# Reading the interface of a minibinder against ArsD

The starting design is a 74-residue helical minibinder, modelled with its first two helices resting against ArsD, the arsenical resistance operon trans-acting repressor from Syntrophothermus.

Target sequence: MADEKVLVEVFDGKAVAIGCGCSAPCGSDEGCGADISWKEATEKLACDLSRTYGEKVEVKYVDTREKGIKAYPMIQRLAEVGYPFPIISIGGKPRLAGAIDVEQIQSMLDEVLSA

Starting design: SMSEKEKEKAKELLRRIIEIFEEMLKEGYSYREAVEPIAYFEKIVDKIAEEADDEEIEELIRKFRELVEELRRR

Predicted complex (target, then binder):
């Protein structure tokens, strides 16, 4: 496998609470901005991970609201029992949910890459 | 104490959680790969265990805990 990369997928989906929980406490609601917010946060994550890992890591954003979530059966099962978006897969396996925590993602990537 | 409706919801939820962990085992997850989902669902299962007085719910909880133990051995 000459070009084997660790894939980080950020799955977005419909949530009752719009936006990220780390937003300022000013009480602003961004109406229909939830998918754009997690999409933008994923783009930032991709930049941060590229800086650290270069070509060893690939980052994808997957919007399950309009896509066939059936292509991702484990993500579908987790979402159906309340696992909160965003759901983050590392190496094709869902690991994290509810936020994009760059430090925790990096810790998991360090373990995967050193194996 | 749970109503009969709450017991049926808890059973359905537990069956879906069990299905998730059965799939993780089938796909070859290690404990390290499953630890965060385990922690999330153990909180839910523990809460059901505190409130339930139902033999089928207890059996489902035991099944879930057996699946987690199997993952811990990987």
């Amino acid at each position: 496998m000459a070009d084997e990369k660790v894939l980080v997928e950020v799955f977005d989906g419909k949530a009752v609470a719009i936006g990220c929980g780390c937003s300022a406490p000013c009480g602003s609601d961004e109406g229909c901005g939830a998918d754009i917010s997690w999409k933008e946060a994923t783009e930032k994550l991709a930049c941060d991970l590229s800086r650290t890992y270069g070509e060893k890591v690939e980052v994808k954003y997957v919007d399950t609201r309009e896509k066939g979530i059936k292509a991702y059966p484990m993500i579908q099962r987790l979402a159906e029992v309340g696992y909160p978006f965003p759901i983050i897969s590392i190496g094709g396996k869902p690991r994290l949910a509810g936020a994009i925590d760059v430090e925790q993602i990096q810790s998991m990537l360090d373990e995967v890459l050193s194996a | 104490s749970m109503s009969e409706k709450e017991k049926e919801k808890a059973k359905e939820l537990l069956r879906r959680i069990i299905e998730i962990f059965e799939e993780m085992l089938k796909e070859g997850y290690s404990y390290r790969e499953a630890v965060e989902p385990i922690a999330y669902f153990e909180k839910i299962v523990d809460k059901i265990a505190e409130e339930a007085d139902d033999e089928e719910i207890e059996e489902l909880i035991r099944k879930f805990r057996e699946l987690v133990e199997e993952l811990r051995r990987r």

The binder's Leu13, Arg16, Ile20, Glu23 and Phe41 cover a largely hydrophobic target patch around Met74, Leu78 and Val81, while its Tyr40 lies against the adjoining target loop, Gly82 to Pro84. The binder's Tyr29, Arg32, Glu33 and Glu36 meet a more charged target surface bearing Lys93, Arg95 and Glu111.

All structures and effects on binding here are computed, not measured. Each variant is built on, and compared with, the best design so far, called the current lead.

## 1. Y29W+P37I

Q: What is the verdict on Y29W+P37I?

A: Predicted to be beneficial. In the binder's loop, Trp29 keeps tyrosine's contact with target Lys93 and extends to Pro94. In helix 2, Ile37 settles against target Tyr83, which proline only grazed. Added nonpolar contact and a more regular helix may both help. This variant becomes the current lead.

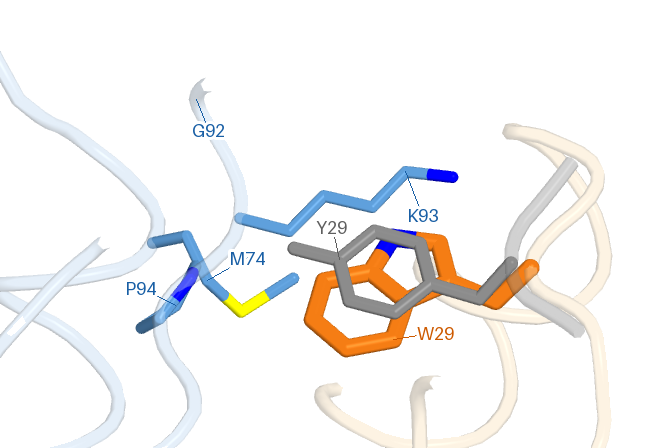
Y29W beside target Lys93 and Pro94, with the old side chain gray, the new one orange and target residues blue. In every panel, a dashed line is a polar contact in that particular model; the text goes by what most predictions agree on, which may be fewer bonds.

## 2. I20F+F41W

Q: Is I20F+F41W predicted to improve, impair or maintain binding?

A: It is expected to impair binding greatly. Phe20 adds contact with target Met74, but Trp41 only skims Leu78, Val81 and Tyr83, the target residues that Phe41 rests on. The larger rings may not fit this patch.

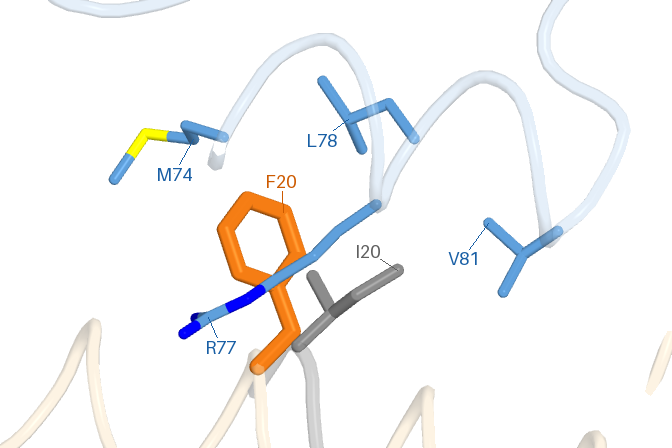
I20F near target Met74, Arg77 and Leu78.

## 3. I20L+E23L

Q: Is I20L+E23L an upgrade, a downgrade or a lateral move?

A: A predicted downgrade. In helix 1, Leu20 keeps target Leu78 but lets go of Arg77, which Leu23 now touches along with Met74. Isoleucine's shape, or an acid near the target's arginine, may be missed.

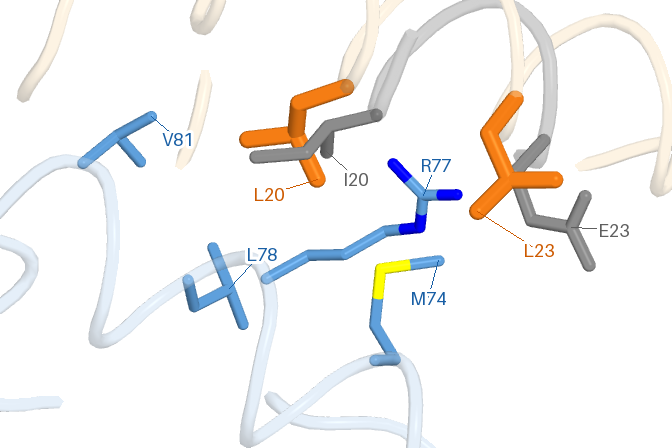
I20L+E23L near target Met74, Arg77 and Leu78.

## 4. E33Q+Y40I

Q: What is the verdict on E33Q+Y40I?

A: Strongly detrimental in the prediction. Neutral Gln33 loses the salt bridge to target Lys93 and the backbone hydrogen bond with Arg95. Ile40 keeps target Tyr83 but loses Pro84 and the hydrogen bond to Gly82's backbone. Either substitution could be responsible.

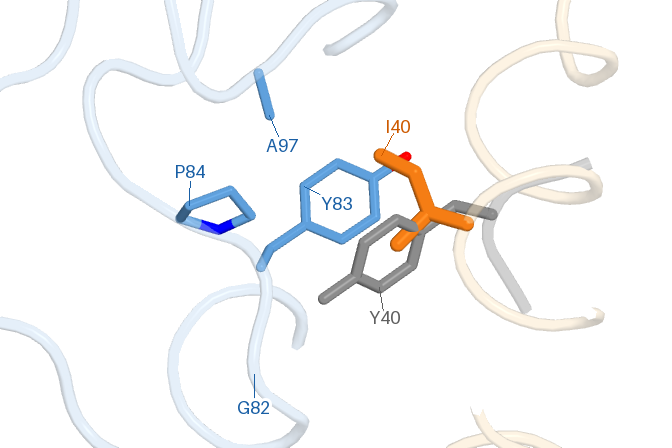
Y40I beside target Gly82, Tyr83 and Pro84.

## 5. I20M+E33Q

Q: Is I20M+E33Q expected to improve, impair or maintain binding?

A: It is predicted to impair binding. Flexible Met20 reaches further, adding target Met74 and Val81. Gln33 keeps its backbone hydrogen bond this time, but cannot form the salt bridge to target Lys93. Broader hydrophobic contact apparently does not ensure a better design.

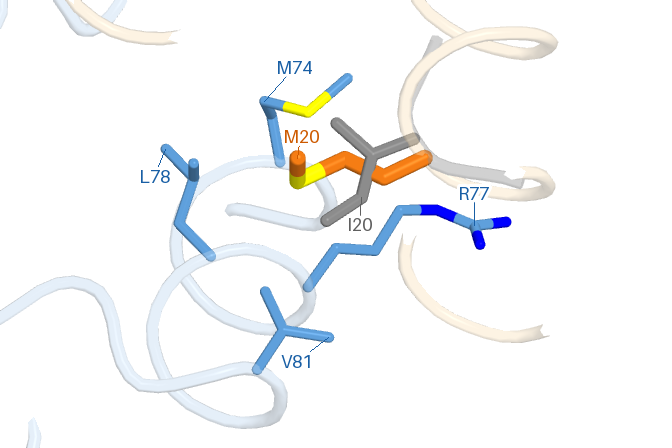
I20M among target Met74, Arg77, Leu78 and Val81.

## 6. E36D+Y40I

Q: How does E36D+Y40I compare with the current lead?

A: It is a large predicted downgrade. The shorter Asp36 scarcely reaches target Met108, where glutamate rested. Ile40 again gives up target Gly82 and Pro84. Both helix 2 positions may need more reach than these side chains offer.

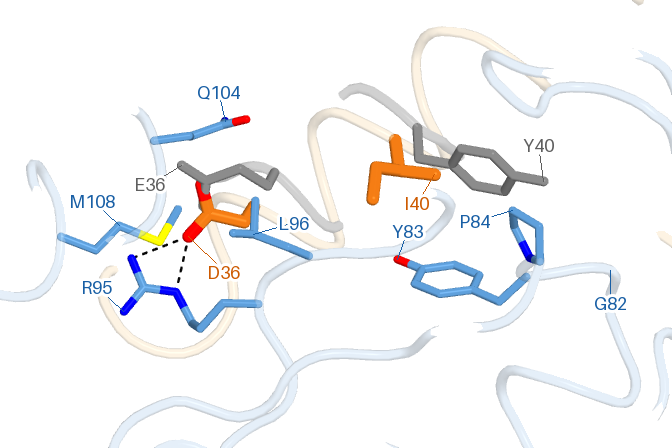
E36D+Y40I near target Gly82, Tyr83, Pro84 and Met108.

## 7. W29E+R32F

Q: What is the verdict on W29E+R32F?

A: Predicted to be highly detrimental. Arg32 has a salt bridge to target Glu111 and a backbone hydrogen bond with Arg95, whereas Phe32 finds no lasting contact. Glu29 trades target Pro94 for a salt bridge to Arg95, and the binder's Glu33 switches from target Lys93 to Arg95. The new charge pairs seem unable to cover the losses.

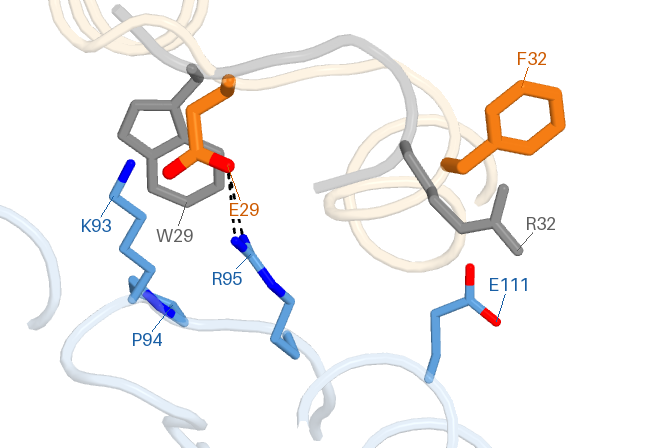
W29E+R32F near target Lys93, Pro94, Arg95 and Glu111.

## 8. E23D+E36H

Q: Is E23D+E36H expected to improve, impair or maintain binding?

A: It is predicted to improve binding. Asp23 leaves target Met74 and forms a salt bridge with Arg77, a natural partner for an acid. His36 keeps target Met108 and adds Leu96. The binder's Glu19 gains a backbone hydrogen bond with target Arg77, while its Glu33 loses the one with Arg95. Either substitution may supply the gain, and both pass into the current lead.

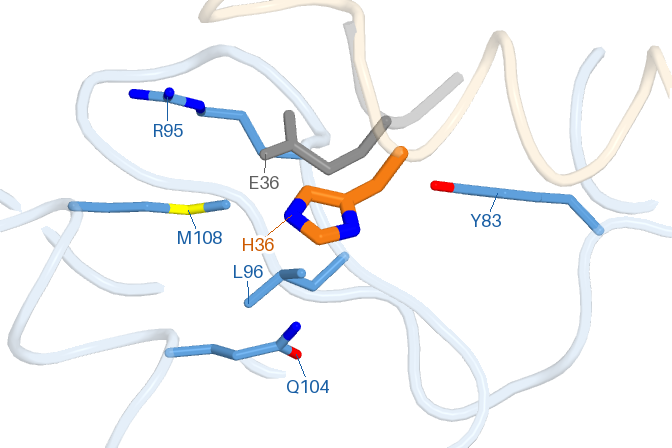
E36H beside target Leu96 and Met108.

## 9. I20A+E33P

Q: Is I20A+E33P an upgrade, a downgrade or a lateral move?

A: A steep predicted downgrade. Small Ala20 keeps target Arg77 but loses Met74 and Leu78. Pro33 loses the salt bridge and packing with target Lys93, and might also disturb helix 2.

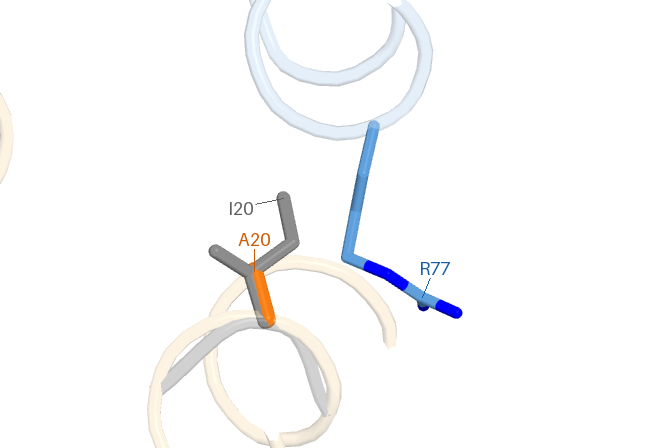
I20A beside target Arg77, with the old binder laid onto the new pose.

## 10. L13F+H36E

Q: What is the verdict on L13F+H36E?

A: Neutral in the prediction, so the current lead stays. Phe13 touches target Val81 as leucine does. Glu36 retains target Leu96 and Met108 and hydrogen-bonds to Gln104. This suggests histidine is not essential, though Phe13 could be masking a difference.

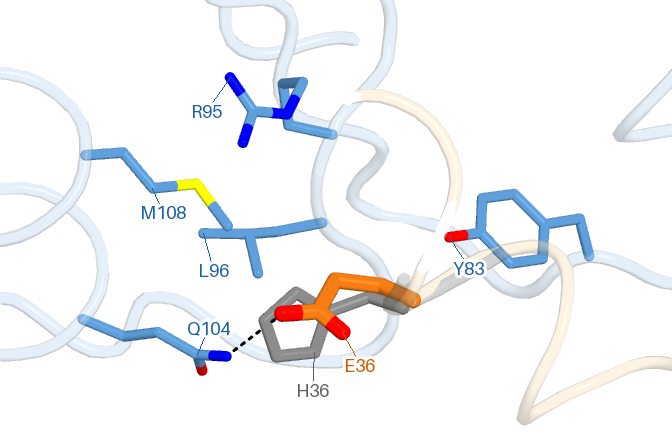
H36E near target Leu96, Gln104 and Met108.

## 11. L13K+E33D

Q: Is L13K+E33D predicted to improve, impair or maintain binding?

A: It is expected to impair binding. Lys13 still meets target Val81, but brings a charge to a nonpolar spot. Asp33 forms salt bridges with target Lys93 and Arg95, yet no longer packs against Arg95, and the binder's Arg32 loses its backbone hydrogen bond there. Close fit may matter more than added charge pairing.

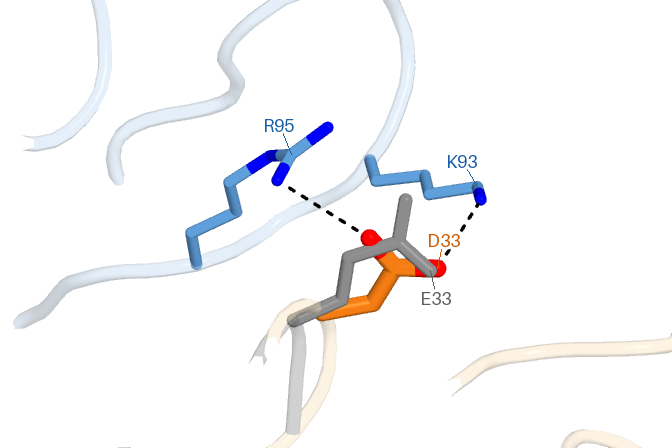
E33D beside target Lys93 and Arg95.

## 12. R16Q+Y40L

Q: How does R16Q+Y40L compare with the current lead?

A: It is a large predicted downgrade. Gln16 stays on target Val81 but loses the salt bridge to Glu80. Leu40 still lies against target Tyr83 and Pro84, but has no hydroxyl to offer Gly82's backbone. Nonpolar contact alone appears insufficient at one or both sites.

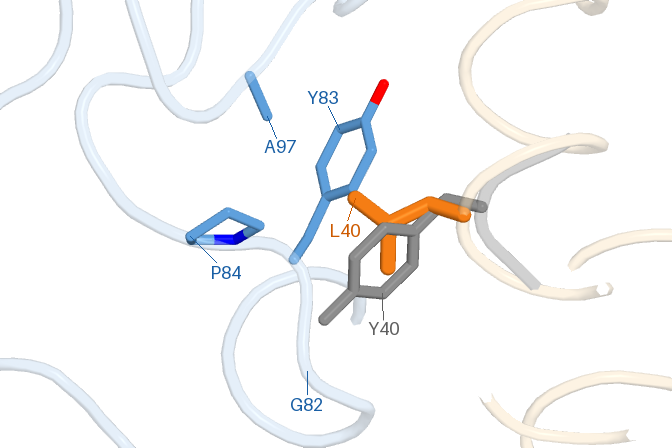
Y40L beside target Gly82, Tyr83 and Pro84.

## 13. K9E+K11R

Q: What is the verdict on K9E+K11R?

A: Predicted to be neutral. Neither helix 1 position consistently touches the target before or after, which probably explains why even a charge reversal is tolerated. Neither substitution is kept.

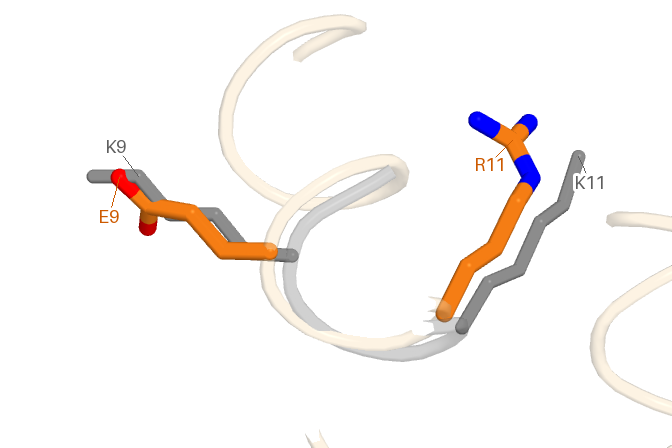
K9E+K11R, with no target residue close enough to draw.

## 14. L13V+I20S

Q: Is L13V+I20S expected to improve, impair or maintain binding?

A: It is predicted to impair binding severely. Val13 only brushes target Val81, and small, polar Ser20 loses target Met74 and Leu78. As with alanine at position 20, the hydrophobic patch seems poorly covered.

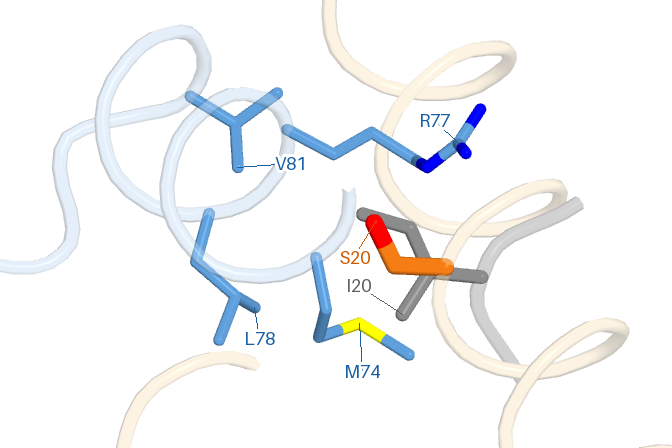
I20S near target Met74, Arg77 and Leu78.

## 15. K47R+I61V

Q: Is K47R+I61V an upgrade, a downgrade or a lateral move?

A: A predicted lateral move, and it is not kept. These conservative substitutions, in helices 2 and 3, neither make nor remove a lasting target contact.

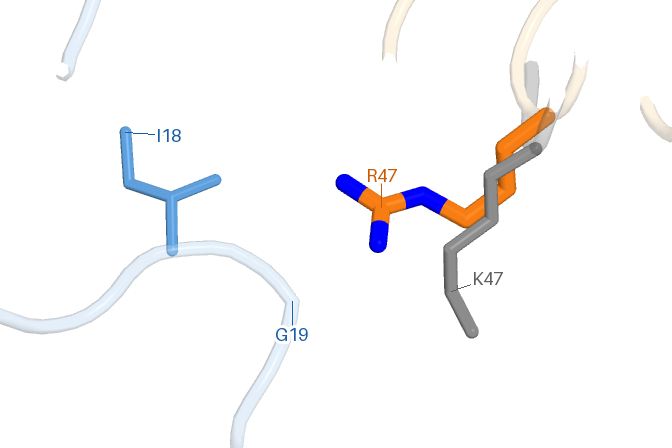
K47R with target Ile18 and Gly19.

## 16. I17V+F41Y

Q: What is the verdict on I17V+F41Y?

A: Neutral in the prediction. Val17 preserves contact with target Val81. Tyr41 hydrogen-bonds to the target backbone at Leu78, Val81 and Tyr83, but stops packing against Leu78, and the binder's Leu13 slips off Val81. Gains and losses may cancel, and the current lead stays.

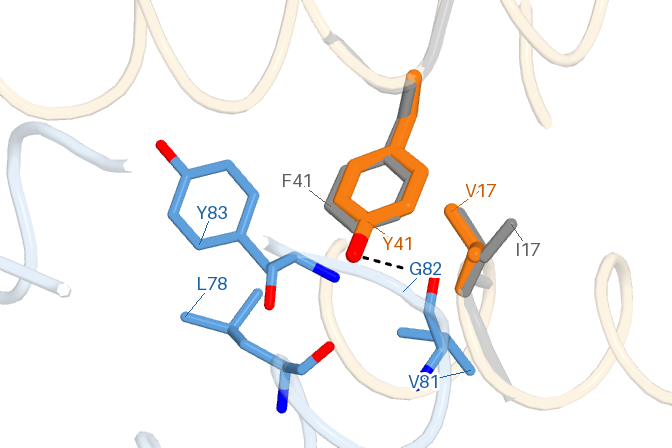
I17V+F41Y near target Leu78, Val81 and Tyr83.

## 17. R16E+D23S

Q: Is R16E+D23S predicted to improve, impair or maintain binding?

A: It is expected to impair binding. Glu16 loses the salt bridge to target Glu80 and puts a like charge nearby, while Ser23 loses the bridge to target Arg77. Helix 1 appears to benefit from complementing these charges.

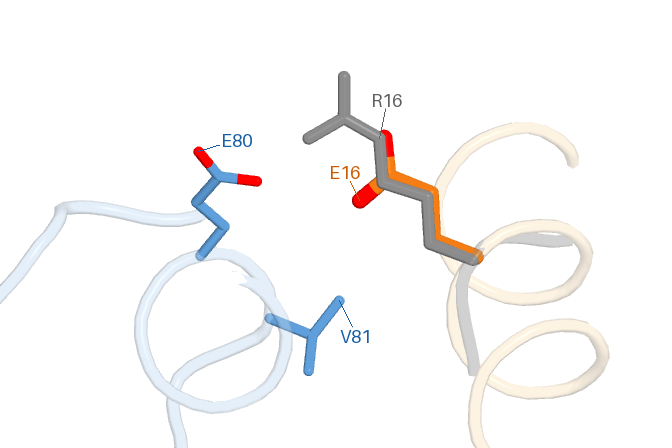
R16E beside target Glu80 and Val81.

## 18. L13Y+H36W

Q: How does L13Y+H36W compare with the current lead?

A: It is a predicted lateral move. Tyr13 adds target Ile18 and Cys20 and a hydrogen bond to Val81's backbone. Trp36 keeps target Leu96 and Met108 and adds Gln104. The contacts do not explain why this wider footprint brings no gain, and the variant is not kept.

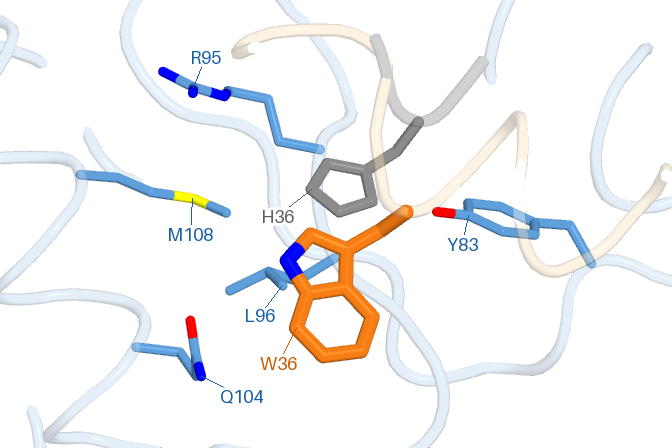
H36W near target Leu96, Gln104 and Met108.

## 19. I37F+F41L

Q: What is the verdict on I37F+F41L?

A: Strongly detrimental in the prediction. Phe37 spreads beyond target Tyr83 to Leu78, Pro94 and Arg95. However, Leu41 loses target Leu78 and Val81, and the binder's Ile20 loses target Met74. A ring at position 37 apparently cannot replace the one at 41, and may crowd the interface.

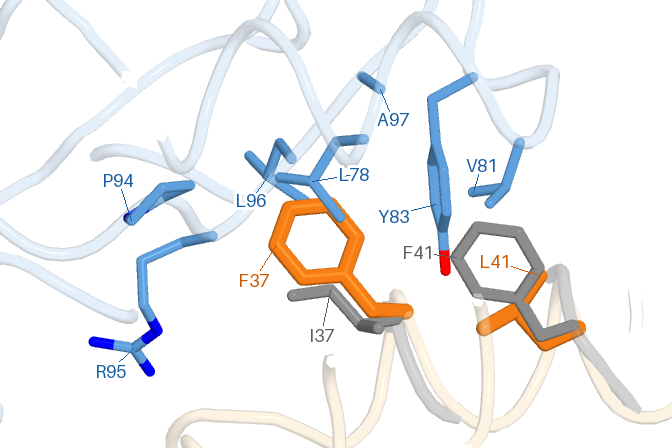
I37F+F41L among target Leu78, Val81, Tyr83, Pro94 and Arg95.

## What this target wants from a binder

The best design overall is variant 8, which carries E23D+Y29W+E36H+P37I. It is predicted to bind better than the starting design, and its interface is modelled with confidence.

Final design: SMSEKEKEKAKELLRRIIEIFEDMLKEGWSYREAVHIIAYFEKIVDKIAEEADDEEIEELIRKFRELVEELRRR

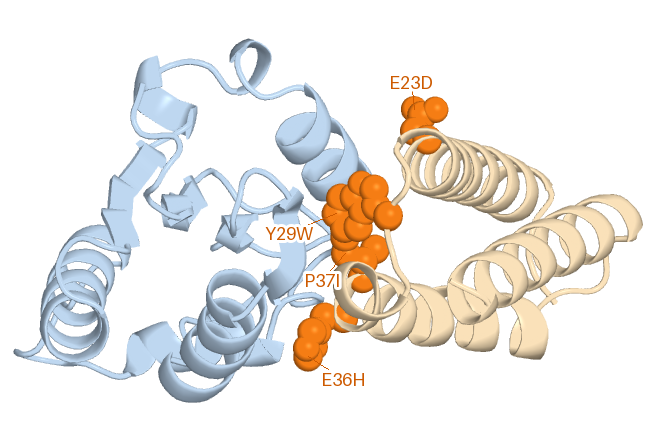
The final complex, with the target pale blue, the binder pale orange and side chains that differ from the start as orange spheres.

Because substitutions come in pairs, preferences at single positions are inferences. Over the target's Met74, Leu78, Val81 and Tyr83, the predictions favor isoleucine at binder positions 20 and 37 and a phenylalanine-sized ring at 41, where tyrosine is tolerated. They also favor binder Tyr40, which combines ring packing with a hydrogen bond to the target loop.

Around this center, they favor complementary charges: binder Arg16 with target Glu80, Asp23 with target Arg77, Arg32 with target Glu111, and Glu33 with target Lys93. Binder Trp29 suits the target's Lys93 and Pro94. Binder position 36 appears to accept histidine, glutamate or tryptophan, and position 13 leucine or an aromatic residue.

The predictions argue against replacing the binder's Ile20 or Glu33, putting aliphatic side chains at 40 or 41, enlarging 41 to tryptophan, or removing the flanking salt bridges. Extra contacts alone are a poor guide to what they favor.